# Nanobody mutations against an Ecp2 effector domain

A strand glutamate sits between two kinds of surface on this target, with hydrophobic side chains on one hand and a loop bearing a lysine and an aspartate on the other. The target is an Ecp2 effector protein domain-containing protein from the wheat stem rust fungus, Puccinia graminis f. sp. tritici. All structures here are computed, so every effect on binding is a prediction, not a measurement.

Target sequence: MTKMAVYTFFFLISLSTRSSILATDKICSATFTANKDDCAKARTFIPYTGPADNQVFDSKDVEKGKSGTCRISVSSKGDAANASASKKDIEAAIDDILSCSNSAGIAVIQGKVGTFEIDISQP

Starting nanobody: QVQLVESGGGLVQAGGSLRLSCAASESSFSILEMGWFRQAPGPEREFVATIYPRLGIAYYRNSVKGRFTISRDNAKNTVYLQMNNMKPEDTAVYYCAARLLSDIGDPDELKYWGQGTQVTVSS

A model of the two together, with the target as the first chain:
């Protein structure tokens, strides 16, 4: 591998790391296993608002998507009236939980405004 | 069963500082979300601050942001609430509360509570 190939590889890794600036506090489930195909459907029921290239989650309620063995819950934490998190960051948090061996657990992210908890659990 | 023991309450003058401590049972500390709630005479218990266990992501009630800091010491199985620039409206009984993150369910339900410690801020 040439020096240019090695530099290019490091640059791509750095870009990917910067693009994934999501800070998470994740714990995988010890007891429950979700089906990944069910979760792929369940996540489509999470409500987002805004234009297609900048969708956000800004509900004040716990919002749940369910399909088969998979329930995905998204909620804001604390009392911020204008809490919002990008769909991109919530989707990344869901992917992070799905990387658990059980495809279930909890992740916590910092939104644009406020803190958000995402969990994948039994329906 | 998680046990929580608060300490550090007392009397302080407005503008002063106080530090609360909450020691948790050893076996569960690494998977506890822990925080503080307070209850003034009359109204319901209100959220103050919480901290997540892995990365230490914390969130605060808006009225205490910038004045209060929550932190955790994993070696002592203890969470602290540093309260600076205290105001008479901070007067309350302060309760330590916790949730096991392995118990995936309703994300707003804290299940373990301490006995409370009185904090009084004089004018």
């Amino acid at each position: 591998m040439t020096k240019m190939a090695v530099y290019t590889f490091f640059f791509l890794i750095s870009l990917s790391t910067r693009s994934s600036i999501l800070a998470t506090d994740k714990i995988c489930s010890a007891t429950f296993t979700a089906n990944k195909d069910d979760c792929a459907k369940a996540r489509t029921f999470i409500p987002y608002t805004g234009p297609a290239d900048n969708q956000v989650f800004d509900s004040k309620d716990v919002e749940k998507g369910k399909s088969g063995t998979c329930r995905i819950s998204v909620s804001s934490k604390g009392d911020a009236a204008n809490a919002s998190a990008s769909k991109k960051d919530i989707e990344a948090a869901i992917d992070d939980i799905l990387s658990c061996s059980n495809s279930a657990g909890i992740a916590v992210i910092q939104g644009k405004v406020g803190t958000f908890e995402i969990d994948i659990s039994q329906p | 069963q998680v046990q929580l023991v608060e300490s550090g309450g007392g009397l302080v003058q407005a503008g002063g500082s106080l530090r609360l401590s909450c020691a948790a049972s050893e076996s569960s500390f690494s998977i506890l979300e822990m925080g503080w709630f307070r209850q003034a005479p009359g109204p319901e218990r209100e959220f103050v601050a919480t901290i997540y266990p892995r990365l230490g992501i914390a969130y605060y009630r808006n009225s205490v942001k910038g004045r209060f800091t929550i932190s955790r010491d994993n070696a002592k199985n203890t969470v602290y609430l540093q309260m600076n620039n205290m105001k008479p409206e901070d007067t309350a009984v302060y309760y330590c509360a916790a949730r096991l993150l392995s118990d995936i369910g309703d994300p707003d339900e804290l299940k373990y509570w301490g006995q409370g410690t009185q904090v009084t801020v004089s004018s």

Numbering is sequential along each chain. The glutamate is target E117, the hydrophobic residues are I27, I106 and V108, and the loop spans K77 to A80. Each candidate mutates the template, the best design so far, and is compared with it.

## Candidate 1: Y52H+G105K

This pair is predicted to weaken binding greatly. In the template, CDR2 residue Y52 hydrogen-bonds to target E117 and rests against target D25 and V108, while G105 in CDR3 only grazes target R71 and D119. Histidine may be too short to reach E117, and lysine adds bulk and positive charge near R71. The candidate has no reliable pose in which to check either idea.

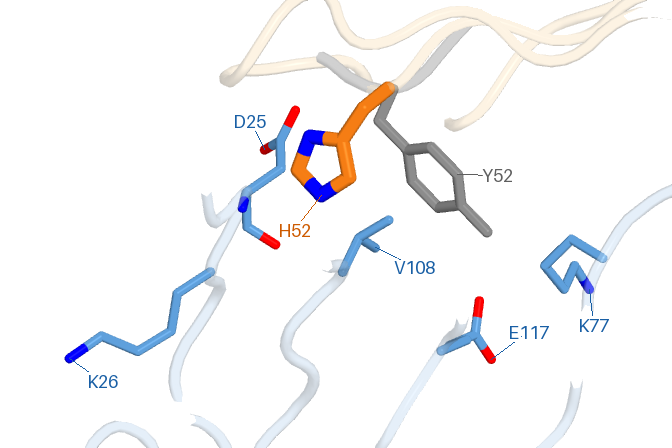
Y52H laid onto the template's pose near target D25, V108 and E117, with the old side chain gray, the new one orange and target residues blue. Throughout, dashed lines are the polar contacts of just the one model drawn; the discussion ignores those that don't recur across predictions.

## Candidate 2: I57N+D108W

A large predicted loss of binding follows. Binder I57 lies against target V108 and T115, and binder D108 forms a salt bridge with target K77. The mutations make a hydrophobic contact polar and remove a paired charge. Either could be costly, and the model finds no dependable placement.

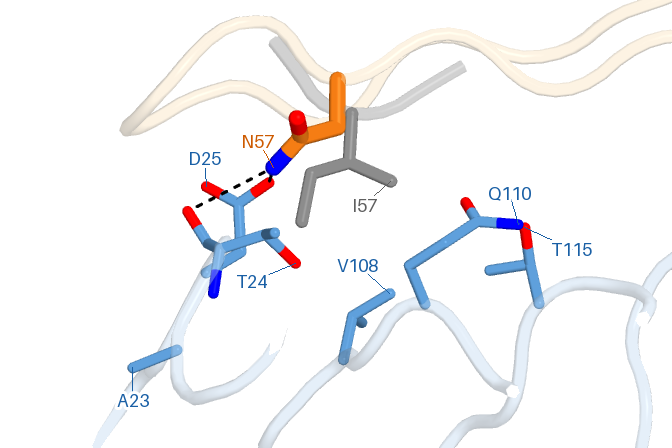
I57N beside target D25, V108 and T115.

## Candidate 3: R54Y+L55F

Two aromatics in CDR2 are predicted to weaken binding. Both original residues touch target D25 and hydrogen-bond to it through backbone, with R54 also reaching target I27 and L55 reaching target T24. Rings may fit this close approach poorly, though the new pose is too uncertain to tell.

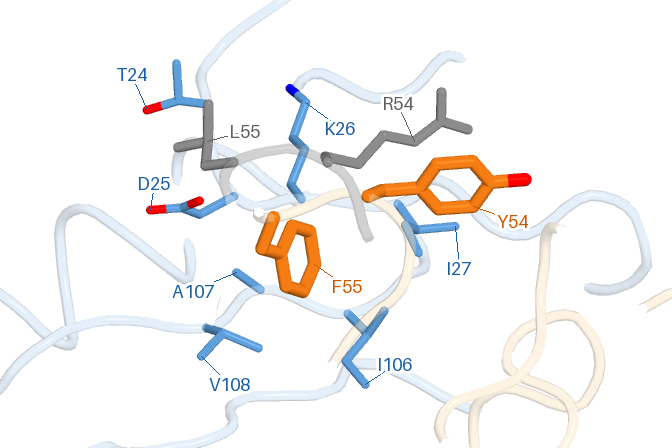
R54Y and L55F near target T24, D25 and I27.

## Candidate 4: R54I+I57L

Here the mutations are predicted to strengthen binding, and both enter the template. Binder I54 still touches target D25 and I27 but lacks the backbone hydrogen bond. L57 keeps target V108 and trades T115 for I109. Binder A58 gains a backbone hydrogen bond to target T115, while the nanobody's Y59 loses T115 and its P107 loses a bond to target K77. Leucine may suit the hydrophobic strand better, but the two effects are not separated.

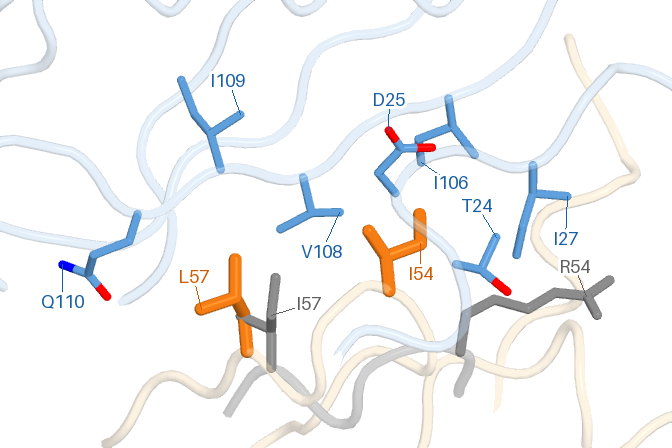
R54I and I57L near target D25, I27, V108 and I109.

## Candidate 5: L100K

Lysine at this CDR3 position is predicted to weaken binding. Neither side chain makes a steady contact with the target, so the contacts do not explain the loss.

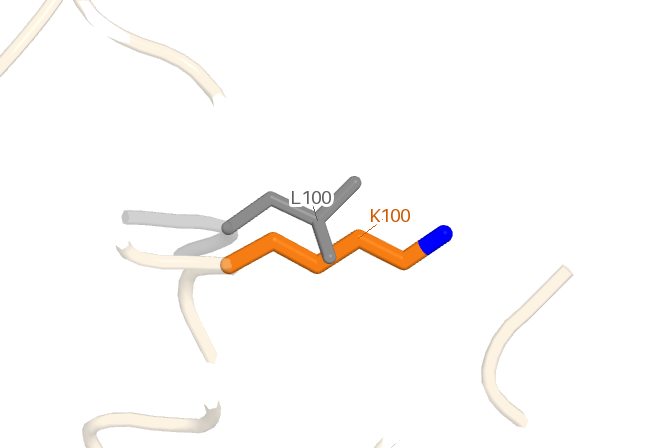
L100K, with no target residue close enough to draw.

## Candidate 6: I31G+A58M

Predicted binding weakens sharply. Glycine removes the CDR1 side chain that leans on target I27. Methionine adds bulk where binder A58 makes a backbone hydrogen bond with target T115. Lost packing and crowding are both plausible, but no trustworthy pose emerges.

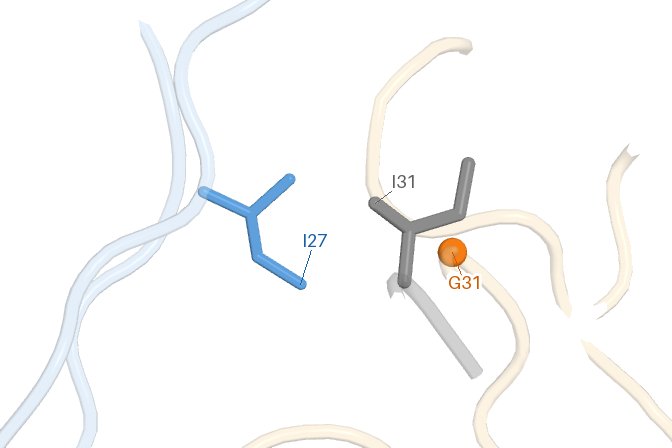
I31G beside target I27.

## Candidate 7: I54R+L100K

The combination is predicted to strengthen binding. Binder R54 recovers its backbone hydrogen bond to target D25, as does L55, and Y59 returns to target T115. K100 still has no steady partner. This design differs from candidate 5 only at position 54, so arginine is favored over isoleucine in this background, perhaps because it suits the acidic D25. The template now carries I57L+L100K relative to the start.

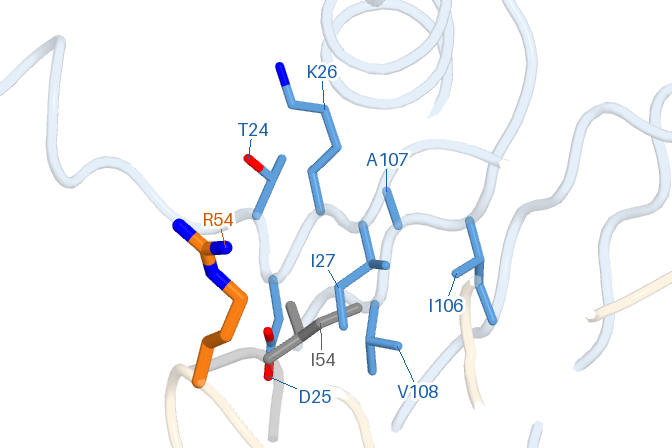
I54R near target D25, K26 and I27.

## Candidate 8: I31M+L55H

These mutations are predicted to weaken binding substantially. Binder I31 contacts target I27, and L55 lies along target A23, T24 and D25. A more flexible side chain and a polar ring may reproduce that fit badly, but the candidate does not settle into a credible pose.

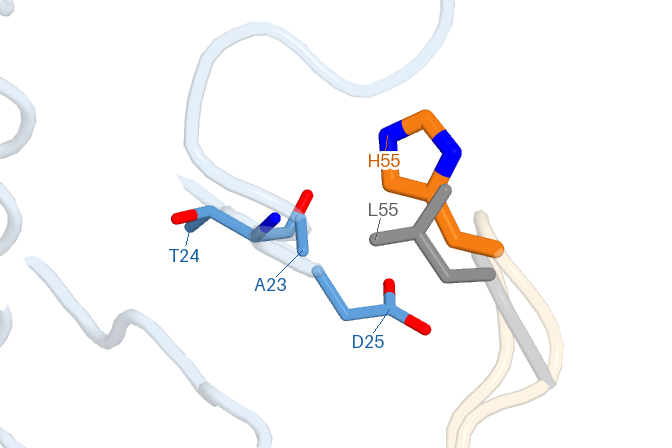
L55H near target A23, T24 and D25.

## Candidate 9: Y52F+Y59L

Replacing both tyrosines is predicted to weaken binding greatly. Without a hydroxyl, binder F52 cannot hydrogen-bond to target E117, although it keeps V108 and adds K77. Binder L59 retains target K77 and T115 but loses G78. The pose shifts, and new contacts, including a salt bridge from binder E33 to target K77, evidently do not compensate. The missing hydroxyl is a plausible cause, though it is not isolated.

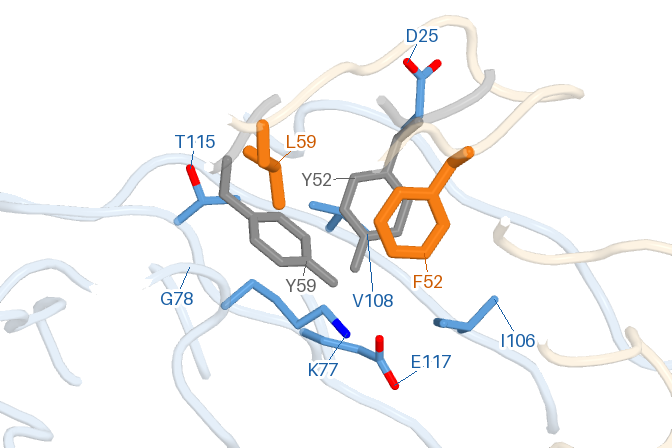
Y52F and Y59L near target K77, G78, V108 and E117.

## Candidate 10: R54Q+L57I

The pair is predicted to weaken binding. Binder Q54 keeps the backbone hydrogen bond to target D25 but loses its charge and its packing there. I57 holds target V108 and picks up D25, giving up I109 and Q110. A backbone hydrogen bond between binder S102 and target A30 also disappears. The result fits a preference for R54, L57 or both.

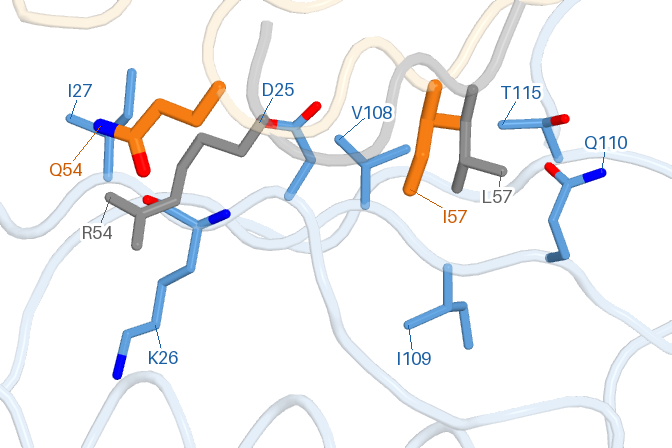
R54Q and L57I near target D25, I27, V108 and Q110.

## Candidate 11: P53I

This single CDR2 mutation is predicted to strengthen binding greatly and joins the template. The proline only brushes target D25 and I27, and isoleucine has no steady target contact. The pose shifts, however: binder L32 meets target I106, framework F47 meets target G78, and binder E33 forms a salt bridge with target K77. Binder I31 leaves target I27, and R54 leaves target D25. The gain is probably indirect, with removal of the rigid proline letting the loop seat differently.

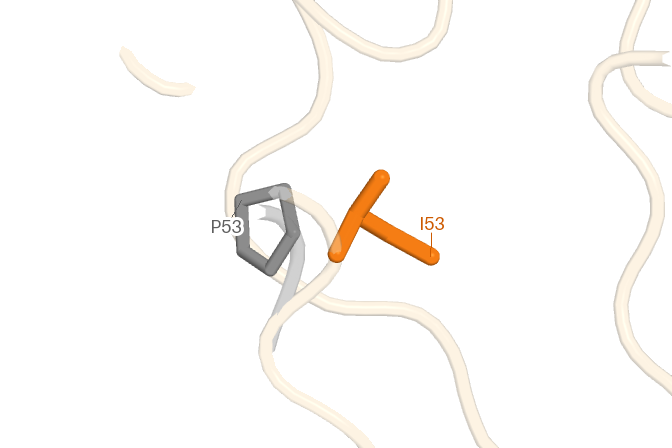
P53I with the old binder laid onto the new pose, and no target residue close enough to draw.

## Candidate 12: F29S+D106S

Two serines leave predicted binding essentially unchanged. Neither binder position, in CDR1 or CDR3, steadily touches the target before or after. Binder G105 gains a backbone hydrogen bond to target R71 without evident benefit, and the template stands.

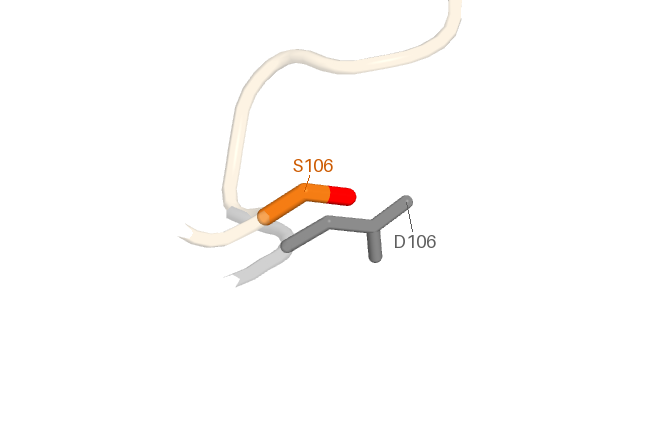
D106S, with no target residue close enough to draw.

## Candidate 13: L110F

A larger side chain in CDR3 is predicted to weaken binding. Neither residue has a steady target contact, yet binder L55, Y59 and R61 lose their packing against target V108, G78 and D79, respectively. New hydrogen bonds form to target K77 and D79. The ring may disturb the nanobody's own packing and thereby the interface.

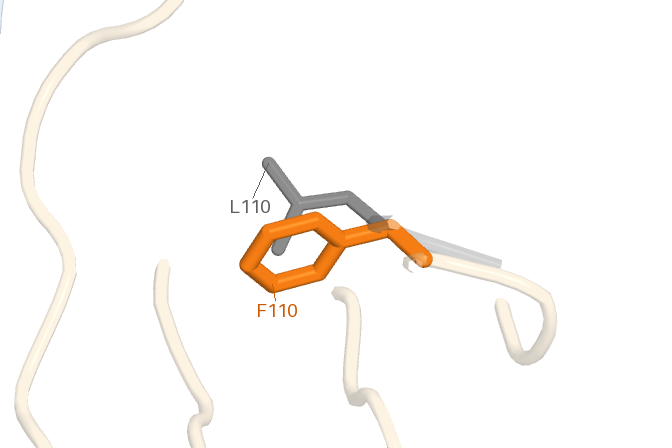
L110F, with no target residue close enough to draw.

## Candidate 14: P107F

Predicted binding stays about level, and the mutation is not kept. This CDR3 position has no steady target contact as either residue. Binder F47 gains contact with target D79 while binder D108 approaches the like-charged target D119, changes that may offset each other.

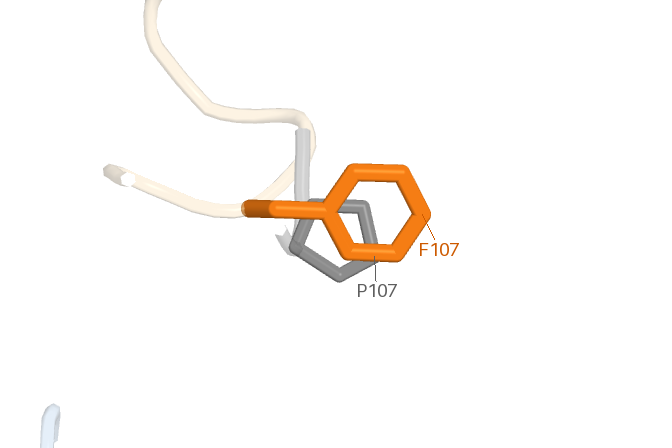
P107F, with no target residue close enough to draw.

## Candidate 15: E33L

Leucine here is predicted to weaken binding severely. Binder E33 forms a salt bridge with target K77 while sitting near target E117, whereas L33 only skims E117. The salt bridge appears to be worth much more than relief from the neighboring like charge.

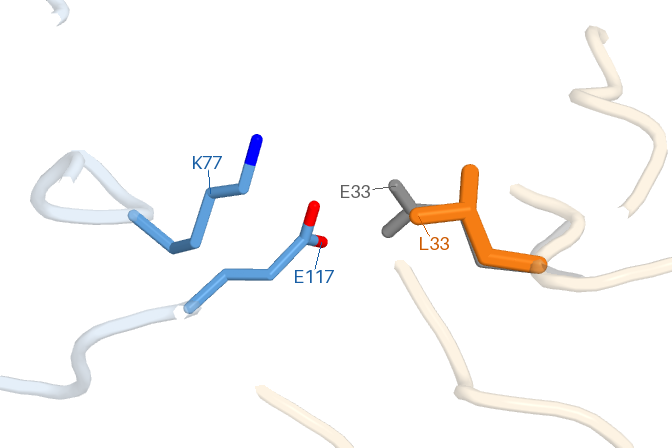
E33L near target K77 and E117.

## Candidate 16: L55N+Y59L

Together these are predicted to weaken binding markedly. Binder L55 spans target D25, I27 and V108, but the polar asparagine scarcely reaches D25. Binder L59 again loses target G78, touching K77 and T115 instead. Lost hydrophobic packing is a likely contributor, though the mutations cannot be weighed separately.

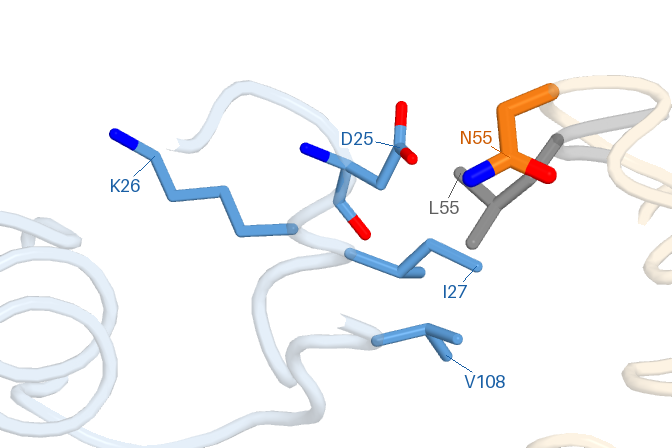
L55N near target D25, I27 and V108.

## The best design and what the target favors

The best design is candidate 11, carrying P53I+I57L+L100K. Its interface is modeled with confidence, and it is predicted to bind much more strongly than the start.

Final nanobody: QVQLVESGGGLVQAGGSLRLSCAASESSFSILEMGWFRQAPGPEREFVATIYIRLGLAYYRNSVKGRFTISRDNAKNTVYLQMNNMKPEDTAVYYCAARKLSDIGDPDELKYWGQGTQVTVSS

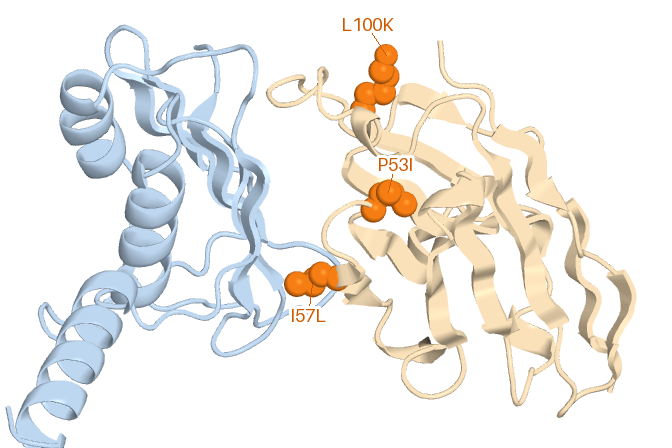
The final complex, with the target pale blue, the binder pale orange and side chains that differ from the start as orange spheres.

The predictions favor nonpolar cover over target I27, I106 and V108, supplied by binder L32, L55, L57, L101 and I104. Next to that patch, arginine at binder position 54 fares better than isoleucine in the one direct comparison. Isoleucine is favored over proline at 53, apparently for its effect on the pose.

The charged part of the site calls for complementary partners. Target K77 pairs with binder E33 and E109, and the acid at 33 has the clearest support. Target E117 takes a hydrogen bond from binder Y52 and a salt bridge from R99. Along the target's loop, binder F47 and Y59 cover G78, and R61 pairs with D79. Several of these contacts are never tested by mutation.

The predictions argue against leucine at binder position 33 and phenylalanine at 110. On evidence from paired mutations only, they also disfavor polar residues at 55 or 57 and replacement of Y52 or Y59.